What a Petrotogaceae S4 Domain Asks of an Antibody

Target, RNA-binding S4 domain-containing protein from Petrotogaceae: MRLDKFLMNSKIVKRRVLAHDLCEGGKVKKNEKILKPSYKLKENDLITIELANRVITIKIKENTSFEILKEHRK

Starting antibody Fv, numbered sequentially along each chain: VH: QVQLQQSGAELVKPGASVKLSCKASGYTVANHYPQWVKQRPGQGLEWIGEILTVNGLTNYNQKFKGKATLTVDTSSSTAYMQLSSLTSEDSAVYYCANLLAGYDYWGQGTTLTVSS VL: DVVMTQTPLSLPVSLGDQASISCRSSQSLEHLFGNTFLHWYLQKPGQSPKLLIYKVSNRYSGVPDRFSGSGSGTDFTLKISRVEAEDLGVYFCSQSGPSEDTFGGGTKLEIK

Here is the predicted structure of the unmutated complex.
Amino acid sequence: MRLDKFLMNSKIVKRRVLAHDLCEGGKVKKNEKILKPSYKLKENDLITIELANRVITIKIKENTSFEILKEHRK
Amino acid sequence: QVQLQQSGAELVKPGASVKLSCKASGYTVANHYPQWVKQRPGQGLEWIGEILTVNGLTNYNQKFKGKATLTVDTSSSTAYMQLSSLTSEDSAVYYCANLLAGYDYWGQGTTLTVSS
Amino acid sequence: DVVMTQTPLSLPVSLGDQASISCRSSQSLEHLFGNTFLHWYLQKPGQSPKLLIYKVSNRYSGVPDRFSGSGSGTDFTLKISRVEAEDLGVYFCSQSGPSEDTFGGGTKLEIK
């Protein structure tokens, strides 16, 4: 699944424009690498997402579900 | 493999400040969350705070606000903790740690002794 | 602020005994998406703490299956089915919240 679609489907963001803006703003990373909206997620990917109110780190699970490993409230 | 190497033991006088360091070697996603923990002899663990490498934001235990200041130098993969206005209550082992669920990286600890 | 209360403070055992350590939080540790960030560490003399159990019941890599964690809400338990010499030390529970982490006061597992 594409990263931008995942961000919306997972309810991490409510709008597709916000998913795209996070990626273009360098707010979504794997292994310190900024991910493009078109990045295709793989099971066990470890992704850090900087949102307006929090930073979360997640692990991608089977069928593009996810597990939260860490949350930091801003 | 990831390792956290802390700076050496410190002996300082009351009222001084000290800056402790923690260098990470190797990469893991946990390196984004440097944390610091205090342990006095024979006592439990006290969480001091954390700093996020991605944006420099900090969270502190209320008890340590004004005592501890966390910073990070991402170019050297080194986290720092400055302790100010030192008293004998600050004498402890200080650990750095990179923790998230399922991740367990601790430094070896730095002994700080505050003595007149 | 989340307060973590451990009992007992000291737990004398003979080798081969079952041991049980309780941890209680001042508020529910259940978060969105069903996550409960309650963890258990062992600290042996002269060493850094080491992770045993994360998110209530998940054994960390290399941790023997004689260690188990359970609980929900505010009440959590670590059990050791058969204590071995390498299990001696101080056990800490912790919670990792969005604004702060908190450790329990510790439980010293020691020989009678």

Every structure and every ranking in this talk was computed, and no binding was measured in the laboratory.

1. We began with heavy Val29Phe/Leu52Ile/Ala101Val, which touched the first, second and third heavy CDR loops. This mutant ranked lower than the starting design, so nothing was carried forward. Val29 had packed against target Leu46, and Phe29 held no steady contact. Ile52 kept Leu52's packing on target Val55 and His72. Val101 still packed on target Leu69 but lost the backbone-to-backbone hydrogen bond that Ala101 had made there. That lost bond may have contributed, since a bulkier residue can disturb close backbone pairing, but three substitutions came together and none can be blamed alone.

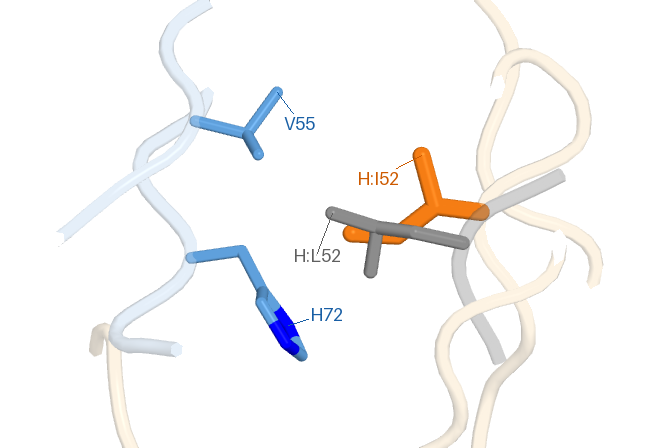
Heavy Leu52Ile, with the old side chain in gray, the new one in orange, and target Val55 and His72 in blue. Here and below, any dashes link polar atoms that lie close in one sampled model; the description keeps to bonds found in a majority of the models.

2. The next mutant combined heavy Tyr33Gln, Leu57Tyr and Ala101Tyr. It too was expected to be a weaker binder than the best design so far, still the starting one. Tyr33, in the first heavy loop, had hydrogen-bonded to target Thr57 and packed on Thr57 and Lys70. Gln33 hydrogen-bonded to Thr57 and His72 and packed on His72, so it gained polar contacts but gave up the aromatic surface, a plausible part of the loss. Tyr57 still packed on target Lys74, as Leu57 had. Tyr101 lost Ala101's backbone bond to Leu69 and made only slight contact there.

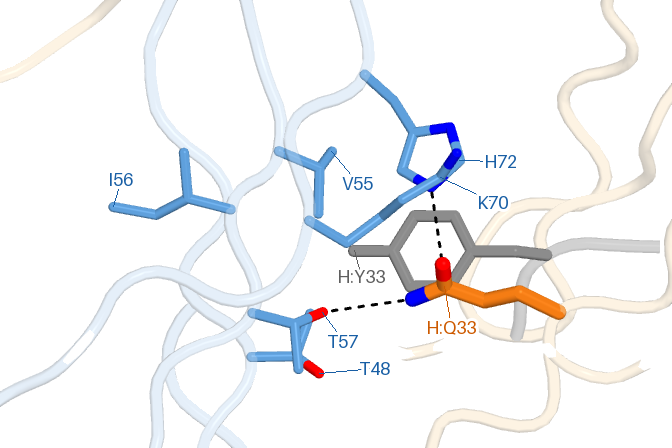
Heavy Tyr33Gln, shown with target Thr48, Val55, Ile56, Thr57, Lys70 and His72.

3. Light Asn35Phe was a single substitution in the first light loop. The prediction put it about level with the best design so far, which stayed in place. Asn35 had made only slight contact with target Glu67 and Ile68, whereas Phe35 packed on Phe66, Glu67 and Ile68. Nearby, light Leu32 picked up packing on Ile68, and light Phe33 on Lys11. All that extra nonpolar contact would suggest a gain, and the contacts do not explain why none was predicted.

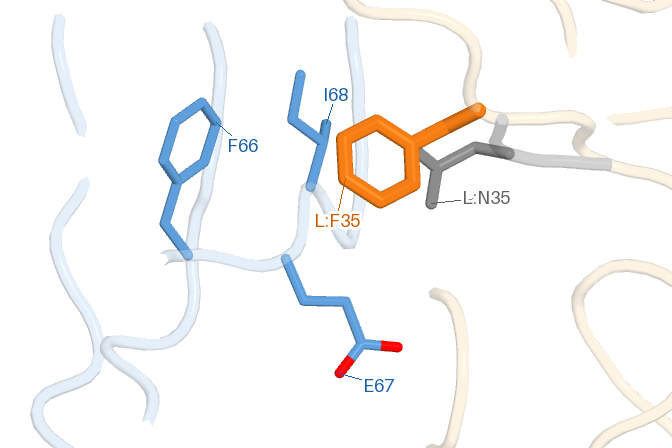
Light Asn35Phe, shown with target Phe66, Glu67 and Ile68.

4. In the third light loop, Gly97 was replaced by leucine: light Gly97Leu. Its predicted rank was essentially unchanged, and the substitution was not kept. Gly97 had only brushed target Glu71, and Leu97 had no steady contact at all. Elsewhere, heavy Val29, His32 and Val54 gained packing on target Thr57, Thr48 and Val55 respectively, while light Phe37 stopped packing on Leu69. The likeliest reading is that a side chain reaching no target residue had little to offer.

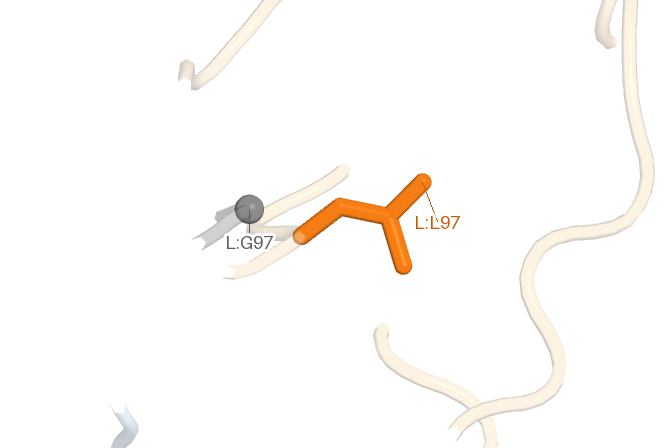
Light Gly97Leu, with no target residue close enough to be drawn.

5. Four heavy-chain substitutions came next: Tyr33Asp/Leu52Ser/Leu99Pro/Leu100Tyr. This mutant ranked far lower, and the best design so far did not change. Asp33 barely reached Thr57 and Lys70, where Tyr33 had packed, and Ser52 lost Leu52's packing on Val55 and His72. Pro99 did gain packing on Lys70, and Tyr100 kept Leu100's packing on Thr57, Leu69 and Lys70. Further away, light Asp101 lost its salt bridge with Lys70. Two larger side chains had been swapped for small polar ones, which probably hurt, though the four effects cannot be separated.

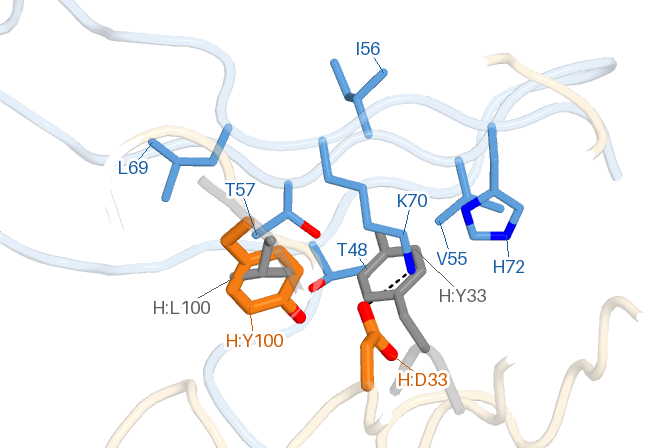
Heavy Tyr33Asp and Leu100Tyr, shown with target Thr48, Val55, Ile56, Thr57, Leu69, Lys70 and His72.

6. Then came heavy Tyr103Ile, alone, in the third heavy loop. It was predicted to be a stronger binder and became the best design so far. Tyr103 had made only light contact with target Leu46 and Leu69, while Ile103 packed on Leu69. Light Leu32 also gained packing on Ile68, although heavy Glu50 no longer packed on His72. Ile103 lacks tyrosine's polar hydroxyl, and a purely nonpolar side chain probably sits more comfortably beside a leucine.

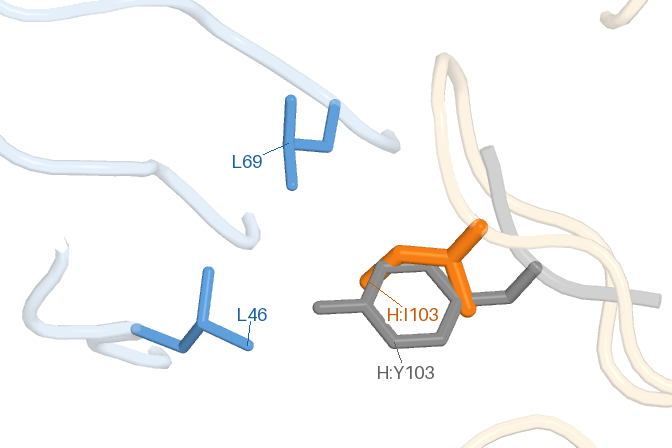
Heavy Tyr103Ile, shown with target Leu46 and Leu69.

7. On that new background, heavy His32Met/Asn55Ser/Ala101Leu was combined with light Ser99Tyr. The mutant ranked far lower and was dropped. His32 had hydrogen-bonded to target Glu32, and Met32, which has no side chain suited to that bond, only grazed Leu46. Ser55 touched little, as Asn55 had. Leu101 still packed on Leu69 but lost Ala101's backbone bond. Light Tyr99 packed on target Arg73 where Ser99 had hydrogen-bonded to it. Packing by heavy Tyr33 on Thr57, heavy Leu52 on His72 and light Phe33 on Phe66 also disappeared. The losses fit the fall, but no single substitution can be held responsible.

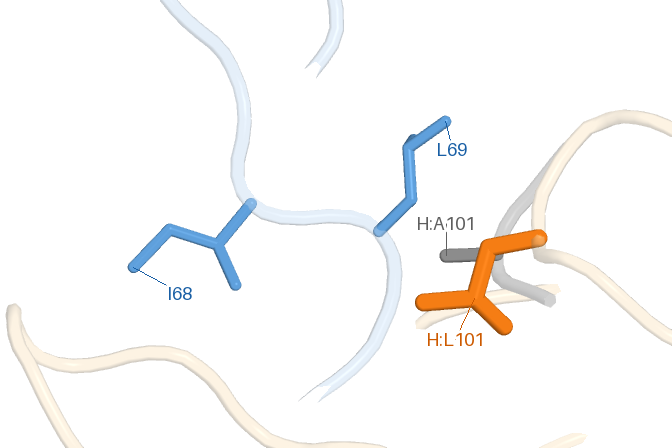
Heavy Ala101Leu, shown with target Ile68 and Leu69.

8. Another four-part mutant paired heavy Thr53Arg/Leu99Asn with light Ser96Tyr/Pro98His. It was expected to be a stronger binder, and all four substitutions were carried forward. Arg53, in the second heavy loop, formed a salt bridge with target Glu32, which Thr53 had merely brushed. Asn99 stayed in slight contact with Lys70, as Leu99 had been. In the third light loop, Ser96 had touched nothing steadily, but the side chain of Tyr96 hydrogen-bonded to the backbone of Leu69 and packed on Leu69 and Lys70. His98 gave up Pro98's packing on Glu71 and Arg73 and its backbone bond with Arg73. Heavy Tyr33 also lost its contacts with Thr57. The larger, aromatic Tyr96 is a plausible source of the gain, but so is the new charge pair.

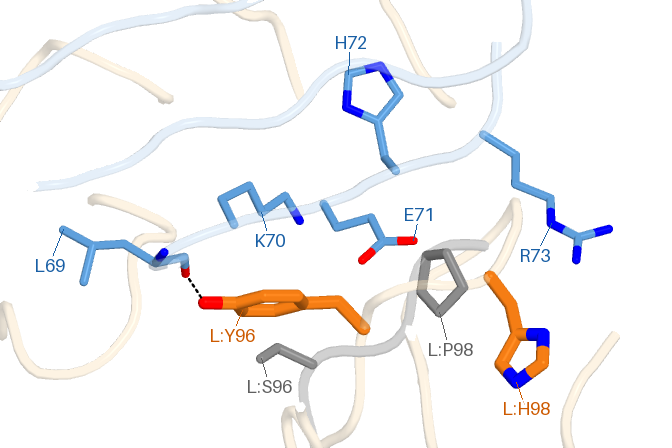
Light Ser96Tyr and Pro98His, shown with target Leu69, Lys70, Glu71, His72 and Arg73.

9. Three of those four were then reversed, with one addition: heavy Leu52Ile/Asn99Leu and light Tyr96Ser/His98Pro. The prediction was a weaker binder, so the best design so far stood. Ile52 packed on Val55 and His72, where Leu52 had been making only slight contact. Pro98 recovered its packing on Glu71 and Arg73 and its backbone bonds, now with both His72 and Arg73. Heavy Tyr33 also regained Thr57. Against this, Ser96 lost every steady contact Tyr96 had made with Leu69 and Lys70. Losing that aromatic side chain may have outweighed the gains, though the combination leaves room for doubt.

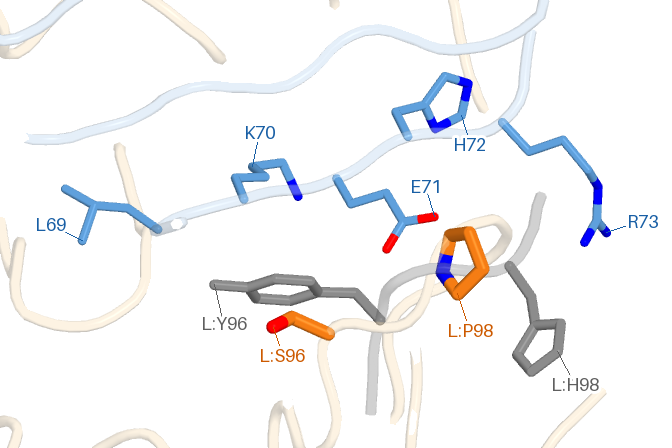
Light Tyr96Ser and His98Pro, shown with target Leu69, Lys70, Glu71, His72 and Arg73.

10. Heavy Glu50Gln/Val54Asp and light Phe37Leu were tried together. This mutant ranked far lower, and none of it was kept. Glu50 had formed a salt bridge with target Lys70. Val54 had made a backbone hydrogen bond to Lys29 and packed on Lys29, Asn31 and Thr48, and light Phe37 had packed on Ile68 and Glu71. The model could not place the mutant reliably against the target, so there are no new contacts to compare. Glutamine carries no charge and cannot replace the salt bridge to Lys70, which is one likely cost among three changes.

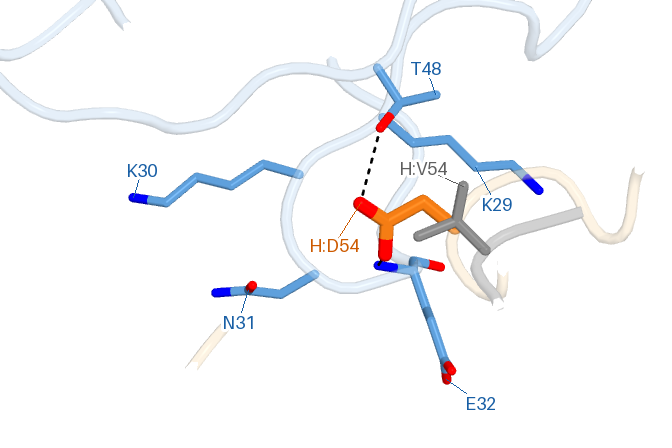
Heavy Val54Asp, shown with target Lys29, Lys30, Asn31, Glu32 and Thr48.

11. Light Phe33Ser changed one residue in the first light loop. It was expected to be a much weaker binder, and the best design so far remained. Phe33 had packed on four target residues: Lys11, Ile12, Phe66 and Ile68. Ser33 made only slight contact with Ile68 and Glu71, and neighboring light Gly97 lost its backbone-to-backbone hydrogen bond with Glu71. With a single substitution, the fall can be assigned to position 33. A small polar serine probably cannot fill the space that the large nonpolar ring had occupied.

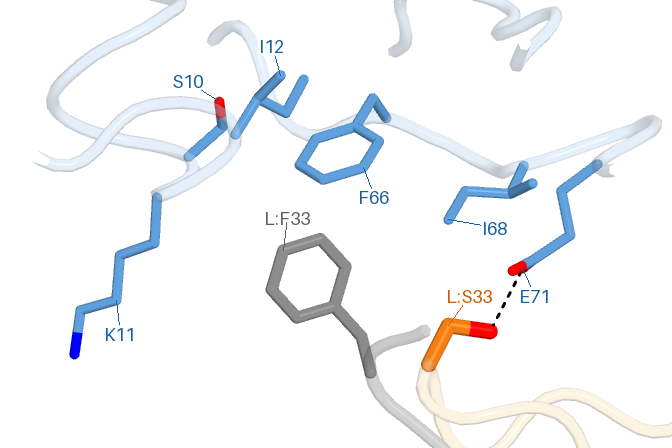
Light Phe33Ser, shown with target Ser10, Lys11, Ile12, Phe66, Ile68 and Glu71.

12. The next mutant joined heavy Tyr33Glu/Leu100Tyr to light His31Tyr/Asn35Leu. It ranked far lower, and the parent design was retained. Before the change, heavy Tyr33 packed on Lys70 and His72 and hydrogen-bonded to His72, Leu100 packed on Thr57, Leu69 and Lys70, and light His31 packed on Glu71. Light Asn35 had only a slight touch on Ile68. No trustworthy placement of the mutant emerged, so its contacts cannot say which of the four substitutions did the damage.

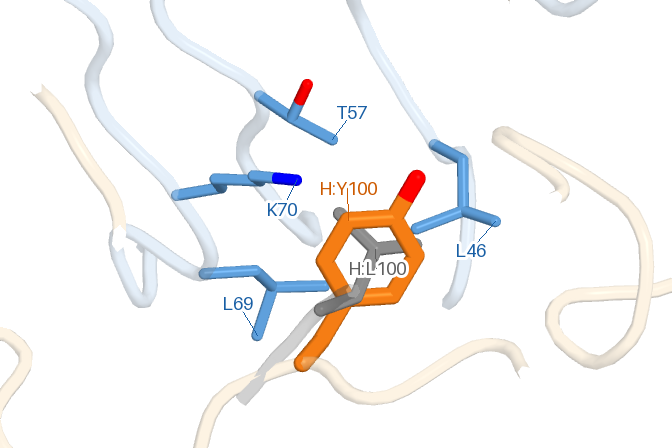
Heavy Leu100Tyr, shown with target Leu46, Thr57, Leu69 and Lys70.

13. Heavy Val54Gly/Asn55Thr, in the second heavy loop, came with light Glu30Lys in the first light loop. Predicted to bind more strongly, this mutant became the best design so far, with all three substitutions kept. Gly54 gave up Val54's backbone bond to Lys29 and its packing on Lys29, Asn31 and Thr48, leaving a slight touch on Glu32. Thr55 gained packing on Lys29, and heavy Leu52 gained packing on Thr48. Light residue 30 had no steady target contact as glutamate or as lysine. The contacts lost and gained do not clearly account for the improvement, and the three effects remain tangled.

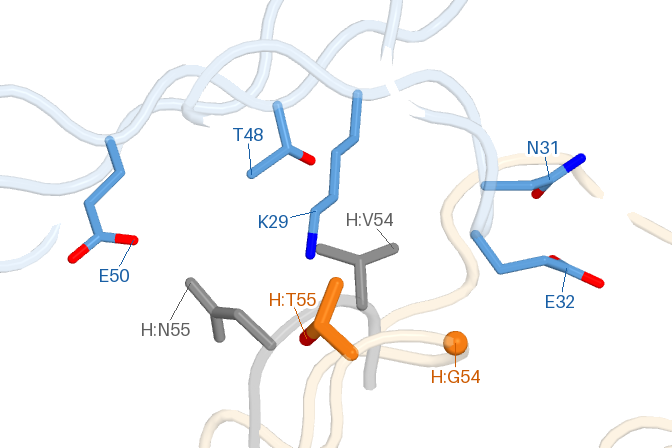
Heavy Val54Gly and Asn55Thr, shown with target Lys29, Asn31, Glu32, Thr48 and Glu50.

14. Heavy Gly56Lys/Thr58Ile/Ile103Phe followed. Its predicted standing was about the same, so the parent was kept. Neither position 56 nor position 58 held a steady target contact before or after, and Phe103 stayed in slight contact with Leu69, now brushing Leu46 as well. Other contacts traded places: heavy Tyr33 gained packing on Thr57 but lost its hydrogen bond to His72, and Thr55 no longer packed on Lys29. Swapping one nonpolar side chain for another at position 103 probably changed little.

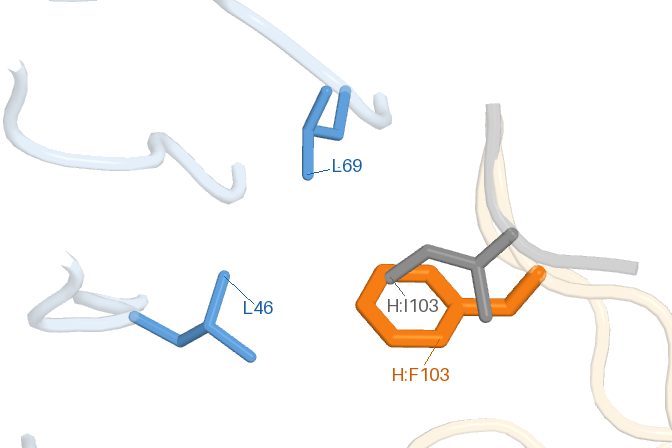
Heavy Ile103Phe, shown with target Leu46 and Leu69.

15. Heavy Asn31Leu was combined with light Lys30Glu/Tyr96Ser, the light-chain pair restoring two starting residues. The mutant ranked far lower and went no further. Heavy position 31 and light position 30 had no steady target contact in either form. At light position 96, the tyrosine's packing on Leu69 and Lys70 vanished, along with its hydrogen bond to the backbone of Leu69, and Ser96 offered only a backbone bond to Lys70. Light Gly97 and His98 also lost their backbone pairings with Glu71 and Arg73. Removing the aromatic Tyr96 is the likeliest culprit, but this was not tested alone.

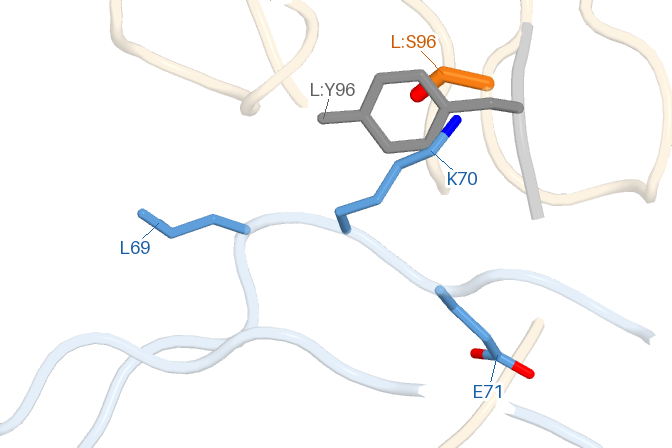
Light Tyr96Ser, shown with target Leu69, Lys70 and Glu71.

16. Three heavy-chain changes came together in Tyr33Asp/Leu52Tyr/Ile103Met. The result ranked lower, leaving the best design so far untouched. Tyr52 made far more contact than Leu52, packing on Thr48, Val55, Lys70 and His72 and hydrogen-bonding to His72. Asp33, however, only skimmed Lys70 and lost Tyr33's hydrogen bond to His72. Met103 remained in slight contact. On the light chain, Tyr96 stopped packing on Leu69 and Lys70, and Asp101 lost its salt bridge with Lys70. The new contacts at position 52 apparently did not repay those losses.

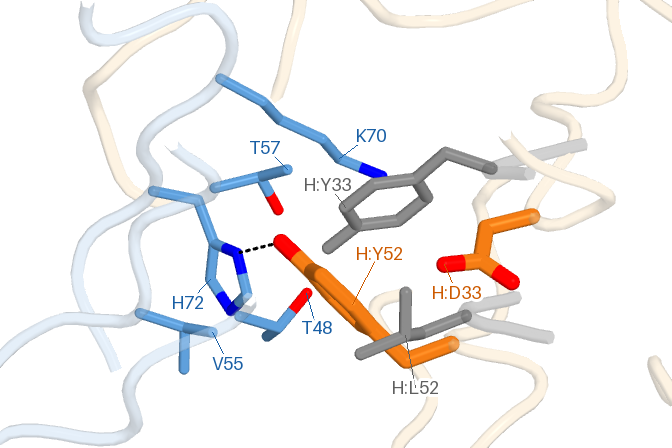
Heavy Tyr33Asp and Leu52Tyr, shown with target Thr48, Val55, Thr57, Lys70 and His72.

17. Heavy Thr28Ala was a lone substitution at the edge of the first heavy loop. It was predicted to bind about as well as its parent and was not adopted. Neither Thr28 nor Ala28 held a steady contact with the target. That absence probably explains the flat result.

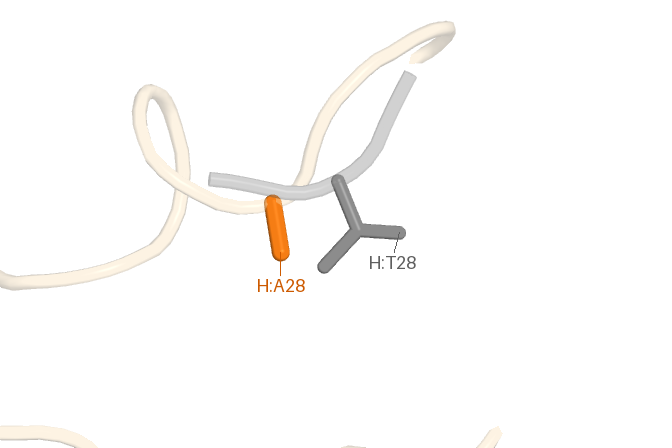
Heavy Thr28Ala, with no target residue close enough to be drawn.

18. Heavy Leu100Tyr was then made by itself, in the third heavy loop. It was expected to be a weaker binder, and the parent stayed. Leu100 had packed on Thr57, Leu69 and Lys70, and Tyr100 kept only the last two. Around it, heavy Ala101 lost its backbone bond with Leu69, light Phe37 lost packing on Leu69, and light Lys55 lost its hydrogen bond to the backbone of Ile68. Light Ser99 gained one to the backbone of Arg73. The larger tyrosine probably fitted less well where leucine had been snug.

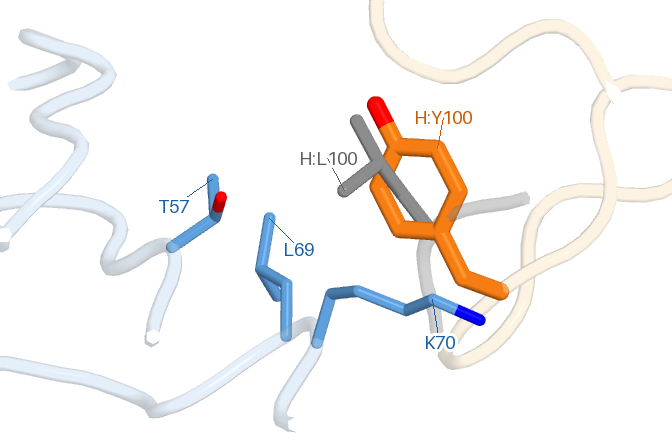
Heavy Leu100Tyr, shown with target Thr57, Leu69 and Lys70.

The overall best was the mutant from trial 13, predicted to rank far higher than the starting design. It carried heavy Thr53Arg/Val54Gly/Asn55Thr/Leu99Asn/Tyr103Ile and light Glu30Lys/Ser96Tyr/Pro98His.

Final design: VH: QVQLQQSGAELVKPGASVKLSCKASGYTVANHYPQWVKQRPGQGLEWIGEILRGTGLTNYNQKFKGKATLTVDTSSSTAYMQLSSLTSEDSAVYYCANNLAGIDYWGQGTTLTVSS VL: DVVMTQTPLSLPVSLGDQASISCRSSQSLKHLFGNTFLHWYLQKPGQSPKLLIYKVSNRYSGVPDRFSGSGSGTDFTLKISRVEAEDLGVYFCSQYGHSEDTFGGGTKLEIK

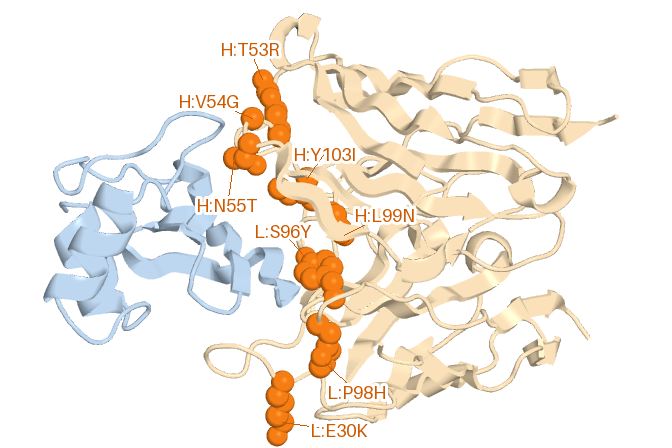
The whole final complex, with the target in pale blue, the binder in pale orange, and the side chains that differ from the start as orange spheres.

What did this target want from a binder? The predictions favored a binder that lay along the target stretch from Phe66 to Arg73. The clearest lessons came from single substitutions. Light position 33 called for a large nonpolar ring over Lys11, Ile12, Phe66 and Ile68, and serine there was strongly disfavored. Heavy position 100 favored leucine over tyrosine, and heavy position 103 favored isoleucine over tyrosine.

Other lessons came from combinations and are less certain. Light position 96 seemed to want tyrosine, against Leu69 and Lys70. Heavy position 33 seemed to want tyrosine too, since glutamine, aspartate and glutamate all appeared only in mutants that ranked lower. Heavy position 101 was best left as alanine: valine, tyrosine and leucine each came with the loss of its backbone bond to Leu69. Lys70 drew acidic partners, heavy Glu50 and light Asp101, and light Lys55 paired with Glu67. Those charges are worth keeping, although Glu50 was changed only alongside other residues, and the other two were never changed. Arg53 paired with Glu32 when it was introduced, but that contact was not among the main ones in the final model.

The predictions advise against small or polar replacements at the buried-looking aromatic positions, and against bulk that disturbs backbone pairing. They also caution against counting contacts as gains: light Asn35Phe added plenty and ranked no higher.